Student: The target is a bacterial NUDIX hydrolase: MHDPFTGYVRVKVVCLFTHRGRLLAIDSFDPTKQQHFWVPIGGRVEFGETSSQAIVREVREELSAEIADLKRLGVLENLFTFDGGEGHEIVFVYDARFVDGAMYEADLVSGLEGEEPFTAHWIGPLVPAHDRPLYPDGLADLISDGGA

The starting design is a 75-residue minibinder: SLERELRRLRRRYLRAARRGESDEEQLRLMEEFAEAYRALLAELEGEEAREGLKEYARETFREVRRIRAERRAAQ

Predicted complex (target, then binder):
Amino acid sequence: MHDPFTGYVRVKVVCLFTHRGRLLAIDSFDPTKQQHFWVPIGGRVEFGETSSQAIVREVREELSAEIADLKRLGVLENLFTFDGGEGHEIVFVYDARFVDGAMYEADLVSGLEGEEPFTAHWIGPLVPAHDRPLYPDGLADLISDGGA
Amino acid sequence: SLERELRRLRRRYLRAARRGESDEEQLRLMEEFAEAYRALLAELEGEEAREGLKEYARETFREVRRIRAERRAAQ
């Protein structure tokens, strides 16, 4: 999600894994803002792949997991600041499920994004009172539209 | 060595998961493991060596995930 290549428009994909009103999200930190924030599982769309291919690959690489029943929920234009830099992303947003039900039984999931370890949590309900925003902005609208 | 320390931290992290220690304690051990992983990764220059270490971390996280899920399902 947050990439040091300031000045370039990047293409990203994220996936909204939901279970019992909770969303799987990575705990991230902006050292300049001194703020923790949540982002869904995802990553960069690489040259030569579609956004659906990218999210399948990202989940395999980051969580060692398979997904199914992919559905594109929408596309967000994400303009933001991170660690003092400006970011500009086009973000494809997917819905999907994990093939292995054990993913829904683990309340704390660790993985790698590239070479960097992360921890993901099943967060919910999504409430601003945690002082940890969910990025990119606009995800809530897509969840409401897709979730009926 | 960094390798020895990483292996020791992996064992402690897995043990905490198997014992069902608090989420706070398990997160602390995960962070210690991650710090040792980063230190060793910084010393590695070959792509094969770096990929091997990454696989070691992925395998560790996958195993902890499986243990935690099994304990939760048994509750």
């Amino acid at each position: 999600m947050h990439d040091p290549f300031t000045g370039y428009v990047r293409v990203k994909v994220v996936c909204l894994f939901t279970h019992r009103g909770r969303l799987l999200a990575i705990d991230s930190f902006d050292p300049t803002k001194q703020q923790h924030f949540w982002v869904p599982i995802g990553g960069r769309v690489e040259f030569g792949e579609t956004s659906s291919q990218a999210i399948v690959r990202e989940v395999r690489e980051e969580l060692s997991a398979e997904i199914a029943d992919l559905k594109r929920l929408g596309v967000l234009e994400n303009l933001f600041t991170f660690d003092g830099g400006e970011g500009h992303e086009i973000v494809f947003v997917y819905d999907a499920r994990f093939v292995d039900g054990a993913m829904y039984e683990a309340d704390l999931v660790s993985g790698l994004e590239g070479e960097e370890p992360f921890t993901a949590h099943w967060i919910g309900p999504l409430v601003p009172a945690h002082d940890r925003p969910l990025y990119p902005d606009g995800l809530a609208d897509l969840i409401s539209d897709g979730g009926a | 060595s960094l390798e020895r320390e990483l292996r020791r931290l992996r064992r402690r992290y897995l043990r905490a998961a198997r014992r069902g220690e608090s989420d706070e304690e398990q997160l602390r051990l995960m962070e210690e493991f991650a710090e040792a992983y980063r230190a060793l990764l910084a010393e590695l220059e070959g792509e094969e060596a770096r990929e091997g270490l990454k696989e070691y971390a992925r395998e560790t996280f996958r195993e902890v995930r499986r243990i935690r899920a099994e304990r939760r399902a048994a509750q």

Where do they meet?

Tutor: The binder's second and third helices lie against the target's strand residues Leu108 to Leu112 and Pro117 to Thr119, with acidic Asp107, Glu115 and Glu116 nearby. The third helix also reaches the target around Ser64 and Ala102. Every structure and outcome here is computed rather than measured.

Student: The first round puts asparagine in place of the binder's Asp23, which sits in helix two near target Asp107. Does the prediction favour or disfavour that edit?

Tutor: It favours it, making this the best design so far. Asn23 hydrogen-bonds to target Asp107 and packs against Leu108. Exchanging repulsion between negative charges for a hydrogen bond probably explains the gain.

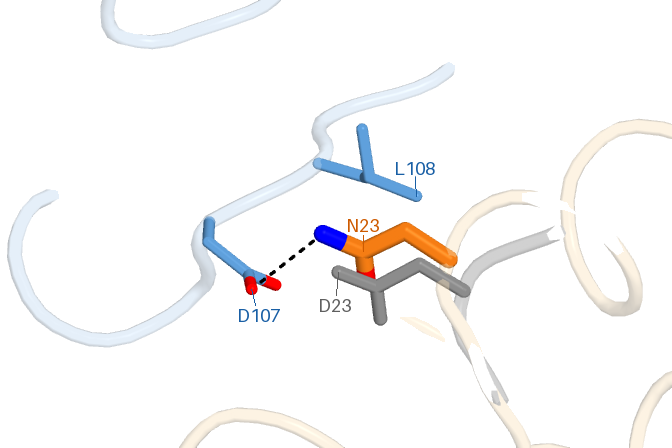
Asparagine in place of Asp23 near target Asp107 and Leu108, with the old side chain gray, the new one orange and target residues blue. In every panel, a dashed line is a polar contact in that particular model; only those that persist from model to model count as bonds in the text.

Student: Next come histidine in place of Tyr13, phenylalanine in place of Leu41, leucine in place of Arg58 and tyrosine in place of Phe61. On the target, Tyr13 hydrogen-bonds to Ser110, Leu41 touches Glu115, Arg58 touches Leu112, and Phe61 covers Ser110 to Leu112 and Pro117. Is predicted binding unchanged?

Tutor: No, it goes down, so the edits are dropped. His13 loses the hydrogen bond, Tyr61 misses target Pro117, and the binder's Arg50 loses its salt bridge to target Glu115. No single edit can be blamed.

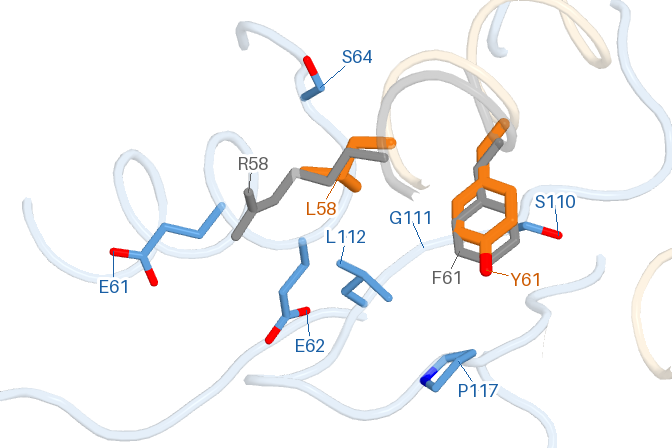
Tyrosine in place of Phe61 and leucine in place of Arg58, with target Ser110, Gly111, Leu112 and Pro117.

Student: Take glutamine in place of Arg50, the helix-three partner of target Glu115. Claim: it is predicted to beat the best design so far. Agree?

Tutor: Disagree; it comes out worse, and arginine stays. Gln50 makes no lasting target contact, presumably because a shorter, neutral side chain cannot replace the charge pair.

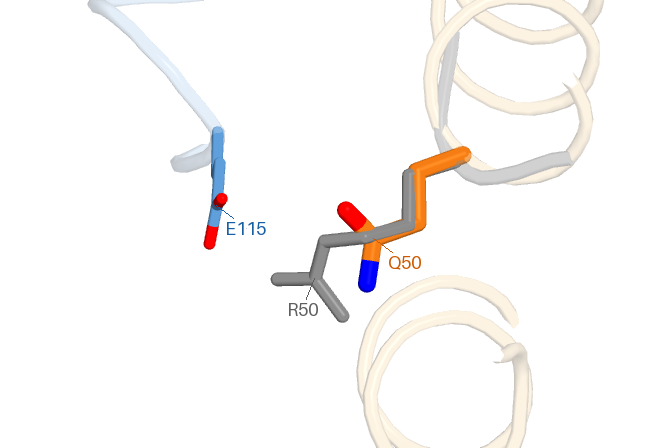
Glutamine in place of Arg50, with target Glu115.

Student: Now proline in place of Ala34, lysine in place of Arg58, valine in place of Phe61 and asparagine in place of Arg68. Ala34 touches target Pro117, Arg58 and Phe61 sit as before, and Arg68 touches target Ala106 and Leu108. How does this stack up in the prediction?

Tutor: Far behind, and it is discarded. No reliable bound arrangement emerges. Proline may disrupt helix two and valine removes a broad ring, but their effects cannot be separated.

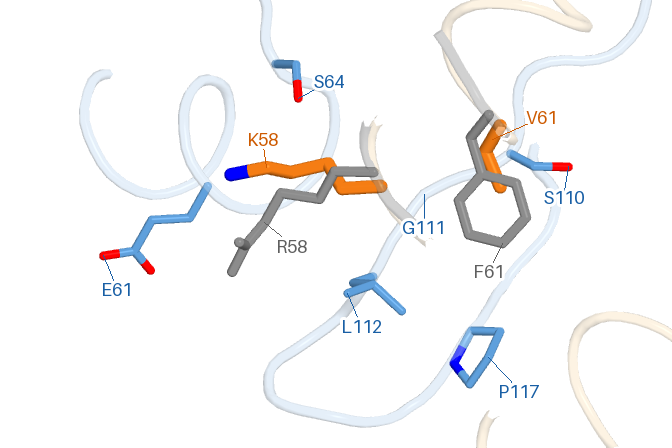
Valine in place of Phe61 and lysine in place of Arg58, laid onto the earlier pose beside target Ser110, Leu112 and Pro117.

Student: Ala69, late in helix three, touches target Ala102. Is modelled binding lower or higher with tyrosine in place of Ala69?

Tutor: Essentially the same, so alanine stays. The ring also reaches target Gly101 and Glu105, while the binder's Asn23 slips off target Leu108. Extra contact need not mean improvement.

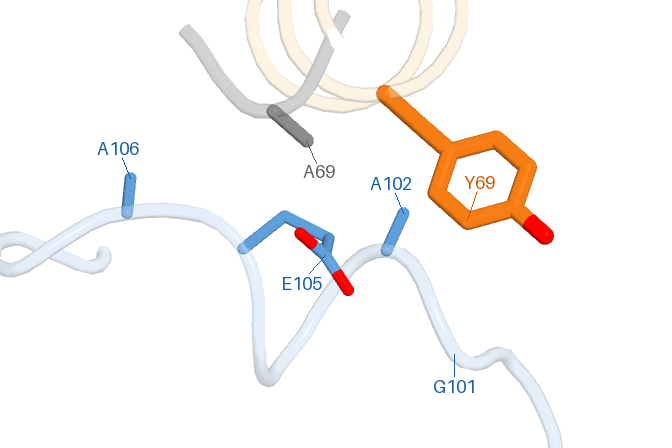
Tyrosine in place of Ala69, with target Gly101, Ala102 and Glu105.

Student: Consider lysine in place of Leu27, histidine in place of Arg62, glycine in place of Ala69 and glutamate in place of Ala73. On the target, Leu27 touches Leu108, Thr119 and His121, Arg62 hydrogen-bonds to Ser64, Ala69 touches Ala102, and Ala73 has no regular partner. Is predicted affinity enhanced?

Tutor: No, greatly diminished, and the set is dropped. The binder's placement becomes uncertain. Charge at a packing position or glycine loosening the helix could contribute.

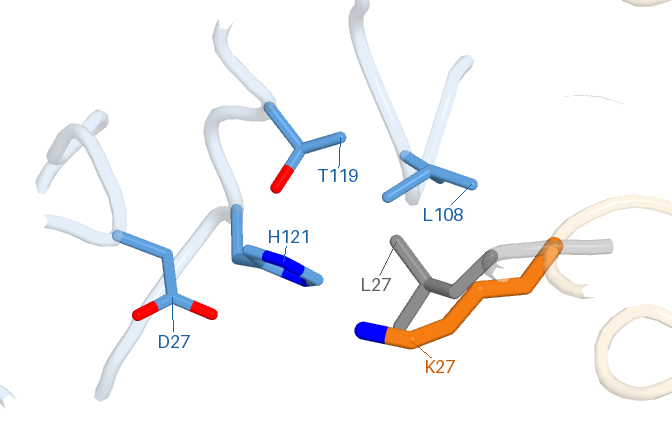
Lysine in place of Leu27, with target Leu108, Thr119 and His121.

Student: With those contacts intact again, take threonine in place of Leu27, histidine in place of Phe61, tyrosine in place of Arg62 and phenylalanine in place of Arg68. Does the prediction favour or disfavour them?

Tutor: It strongly disfavours them, so none is kept. There is no dependable complex to inspect, and contacts cannot identify the cause.

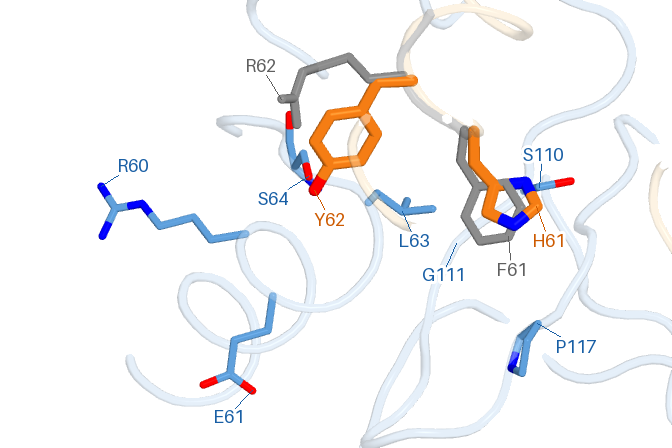
Histidine in place of Phe61 and tyrosine in place of Arg62, laid onto the earlier pose beside target Ser64, Ser110 and Pro117.

Student: Arg72, near the binder's end, touches target Glu105 and forms a salt bridge with Asp107. Does tyrosine in place of Arg72 leave predicted binding unchanged?

Tutor: No, it falls, and arginine remains. Tyrosine still touches target Glu105 but loses the bridge, suggesting that this acidic patch prefers a positive neighbour.

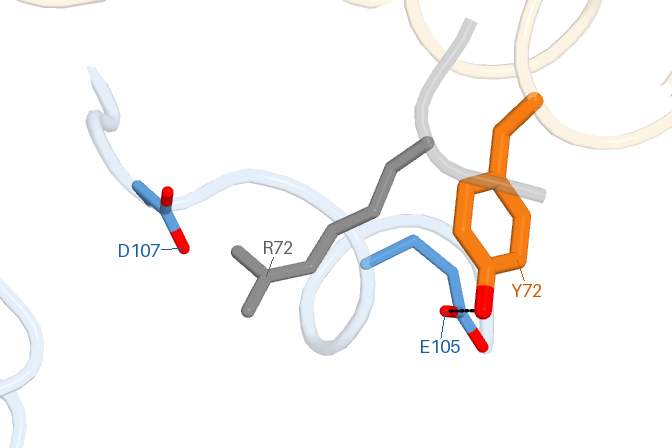
Tyrosine in place of Arg72, with target Glu105 and Asp107.

Student: Met30, in helix two, rests on target Ser110, Pro117 and Phe118. Claim: histidine in place of Met30 improves predicted binding. Agree?

Tutor: Agree, and it becomes the best design so far. His30 hydrogen-bonds to target Ser110 and packs against Thr119. A polar ring may suit these hydroxyl-bearing residues in this design, even though the binder's Ala57 and Phe61 lose touch with target Leu112.

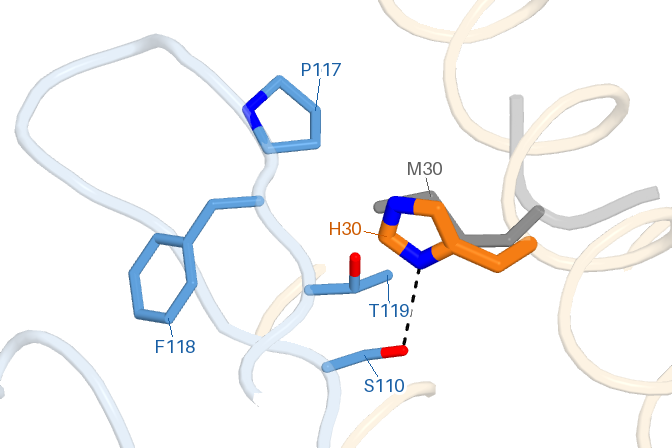
Histidine in place of Met30, with target Ser110, Pro117, Phe118 and Thr119.

Student: Ala57, in helix three, now lacks a steady partner. How does valine in place of Ala57 compare in the prediction?

Tutor: Roughly level, so it is not adopted. Valine only grazes target Leu112, probably too lightly to matter.

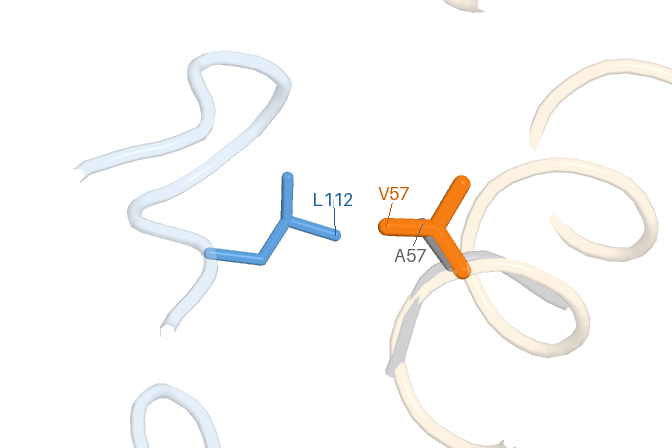
Valine in place of Ala57, with target Leu112.

Student: Ser1, at the binder's tip, has no lasting contact either. Is computed binding lower or higher with glycine in place of Ser1?

Tutor: Neither, and serine stays. Glycine is likewise clear of the target.

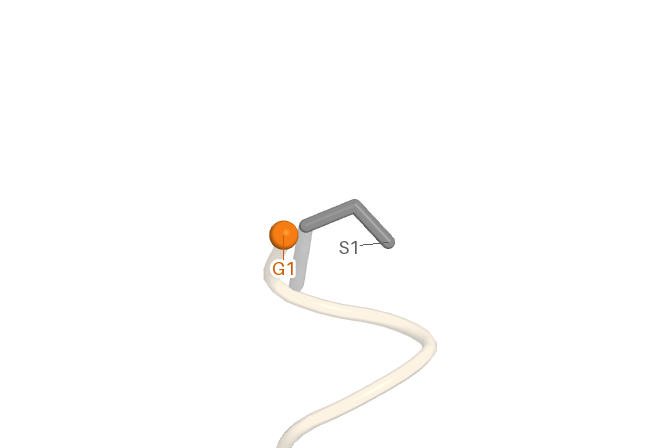
Glycine in place of Ser1, with no target residue close enough to draw.

Student: Next are phenylalanine in place of Tyr13, serine in place of Ala34, aspartate in place of Glu35 and valine in place of Arg62. Tyr13 and Arg62 hydrogen-bond to target Ser110 and Ser64 respectively, Ala34 touches target Pro117, and Glu35 has no steady partner. Is predicted affinity enhanced?

Tutor: Yes, and all four enter the best design so far. Both hydrogen bonds vanish, Ser34 still touches target Pro117, and Asp35 remains unpartnered. Elsewhere, the binder's Arg65 gains packing on target Ala102, and its Arg68 touches target Ala106 and hydrogen-bonds to Leu108's backbone. Helix three may sit better, but no edit earns individual credit.

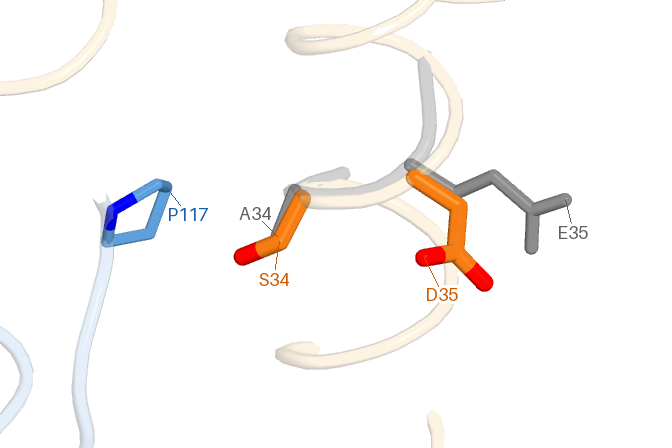
Serine in place of Ala34 and aspartate in place of Glu35, with target Pro117.

Student: Now aspartate in place of Asn23, alanine in place of Ser34, serine in place of Phe61 and leucine in place of Arg65. On the target, Asn23 bonds to Asp107, Ser34 and Phe61 meet Pro117, and Arg65 hydrogen-bonds to the backbone of Leu63 and Ser64. Favoured or disfavoured in the prediction?

Tutor: Heavily disfavoured, and set aside. No trustworthy placement is found. Restored repulsion, the missing ring and leucine's inability to replace arginine's hydrogen bonds are all plausible causes.

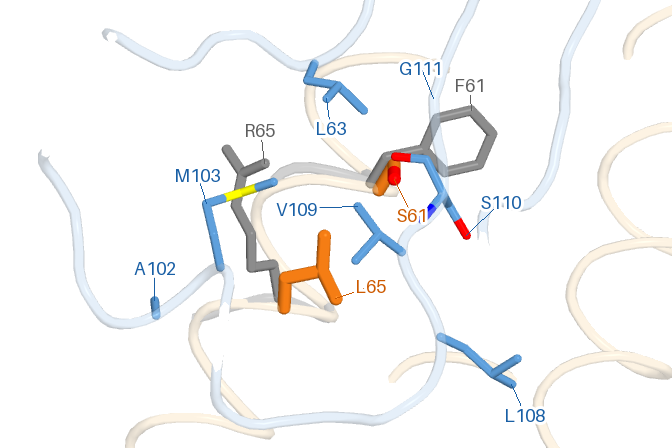
Leucine in place of Arg65 and serine in place of Phe61, laid onto the earlier pose beside target Leu63, Met103 and Ser110.

Student: Leu27, in helix two, currently packs against target Leu108 and Thr119. Does glutamine in place of Leu27 leave modelled binding unchanged?

Tutor: Yes, about unchanged, so leucine stays. Gln27 gives up target Leu108 but hydrogen-bonds to Thr119, as does the binder's His30. Polar contacts apparently offset the lost packing.

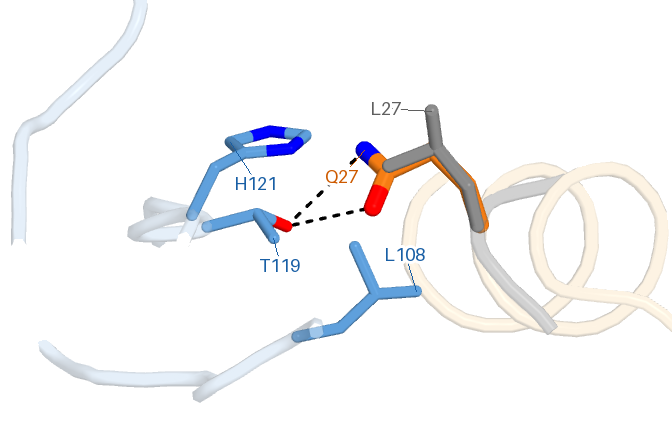
Glutamine in place of Leu27, with target Leu108, Thr119 and His121.

Student: His30 bonds to target Ser110 and touches Phe118 and Thr119. Claim: methionine in place of His30 gives a better predicted binder. Agree?

Tutor: Disagree; it is about equal, and histidine stays. Methionine keeps only packing on target Ser110. Histidine's earlier advantage may depend on surrounding residues, which have since changed; the contacts do not explain the tie.

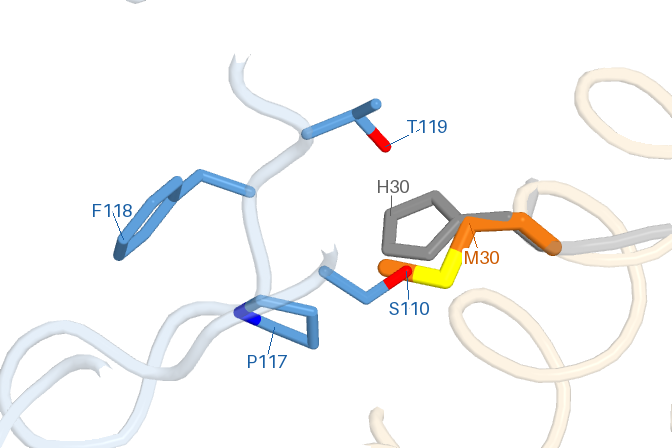
Methionine in place of His30, with target Ser110, Phe118 and Thr119.

Student: Phe61, in mid-helix three, covers target Ser110, Gly111 and Pro117. How does isoleucine in place of Phe61 stack up in the prediction?

Tutor: Far behind, with no convincing complex, so phenylalanine stays. This edit stands alone, showing that hydrophobicity is not enough for the prediction. A flat ring probably fits over the target's glycine better than a branched chain. Valine, histidine, serine and tyrosine also fared poorly here, though always alongside other edits.

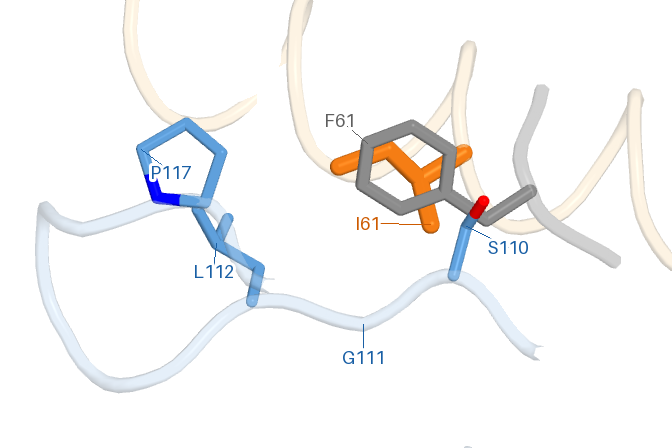
Isoleucine in place of Phe61, with target Ser110, Gly111 and Pro117.

Student: Which design is best overall?

Tutor: The one carrying Phe13, Asn23, His30, Ser34, Asp35 and Val62. It is predicted to bind far better than the start, with a confidently modelled interface: SLERELRRLRRRFLRAARRGESNEEQLRLHEEFSDAYRALLAELEGEEAREGLKEYARETFVEVRRIRAERRAAQ

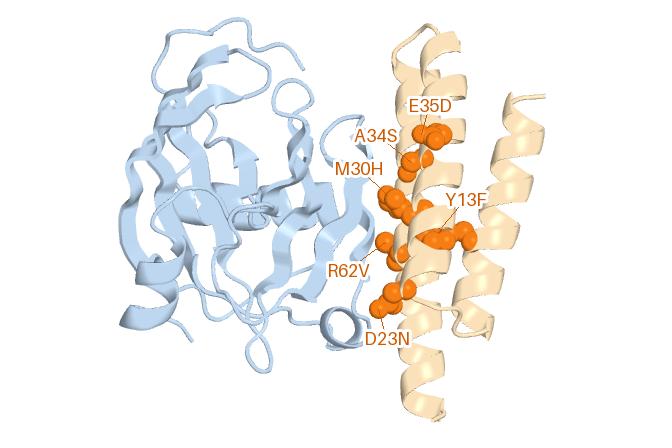
The final complex, with the target pale blue, the binder pale orange and side chains differing from the start as orange spheres.

Student: What does this target want from a binder?

Tutor: The predictions favour phenylalanine at binder position 61, over target Ser110, Gly111 and Pro117. Around the target's acidic residues, they favour Arg50 by Glu115, neutral Asn23 by Asp107, and Arg72 by Glu105, although its bridge to Asp107 is absent from the final model.

Binder position 27 accepts leucine or glutamine, and position 30 histidine or, in the final setting, methionine. The binder's Tyr37, Arg38, Lys54, Arg65 and Arg68 also carry the modelled interface, but none is tested alone. Extra bulk at binder positions 57 and 69 brings no predicted gain. Avoid negative charge facing target Asp107, losing the binder's Arg50 or Arg72 and, above all, giving up its Phe61 ring.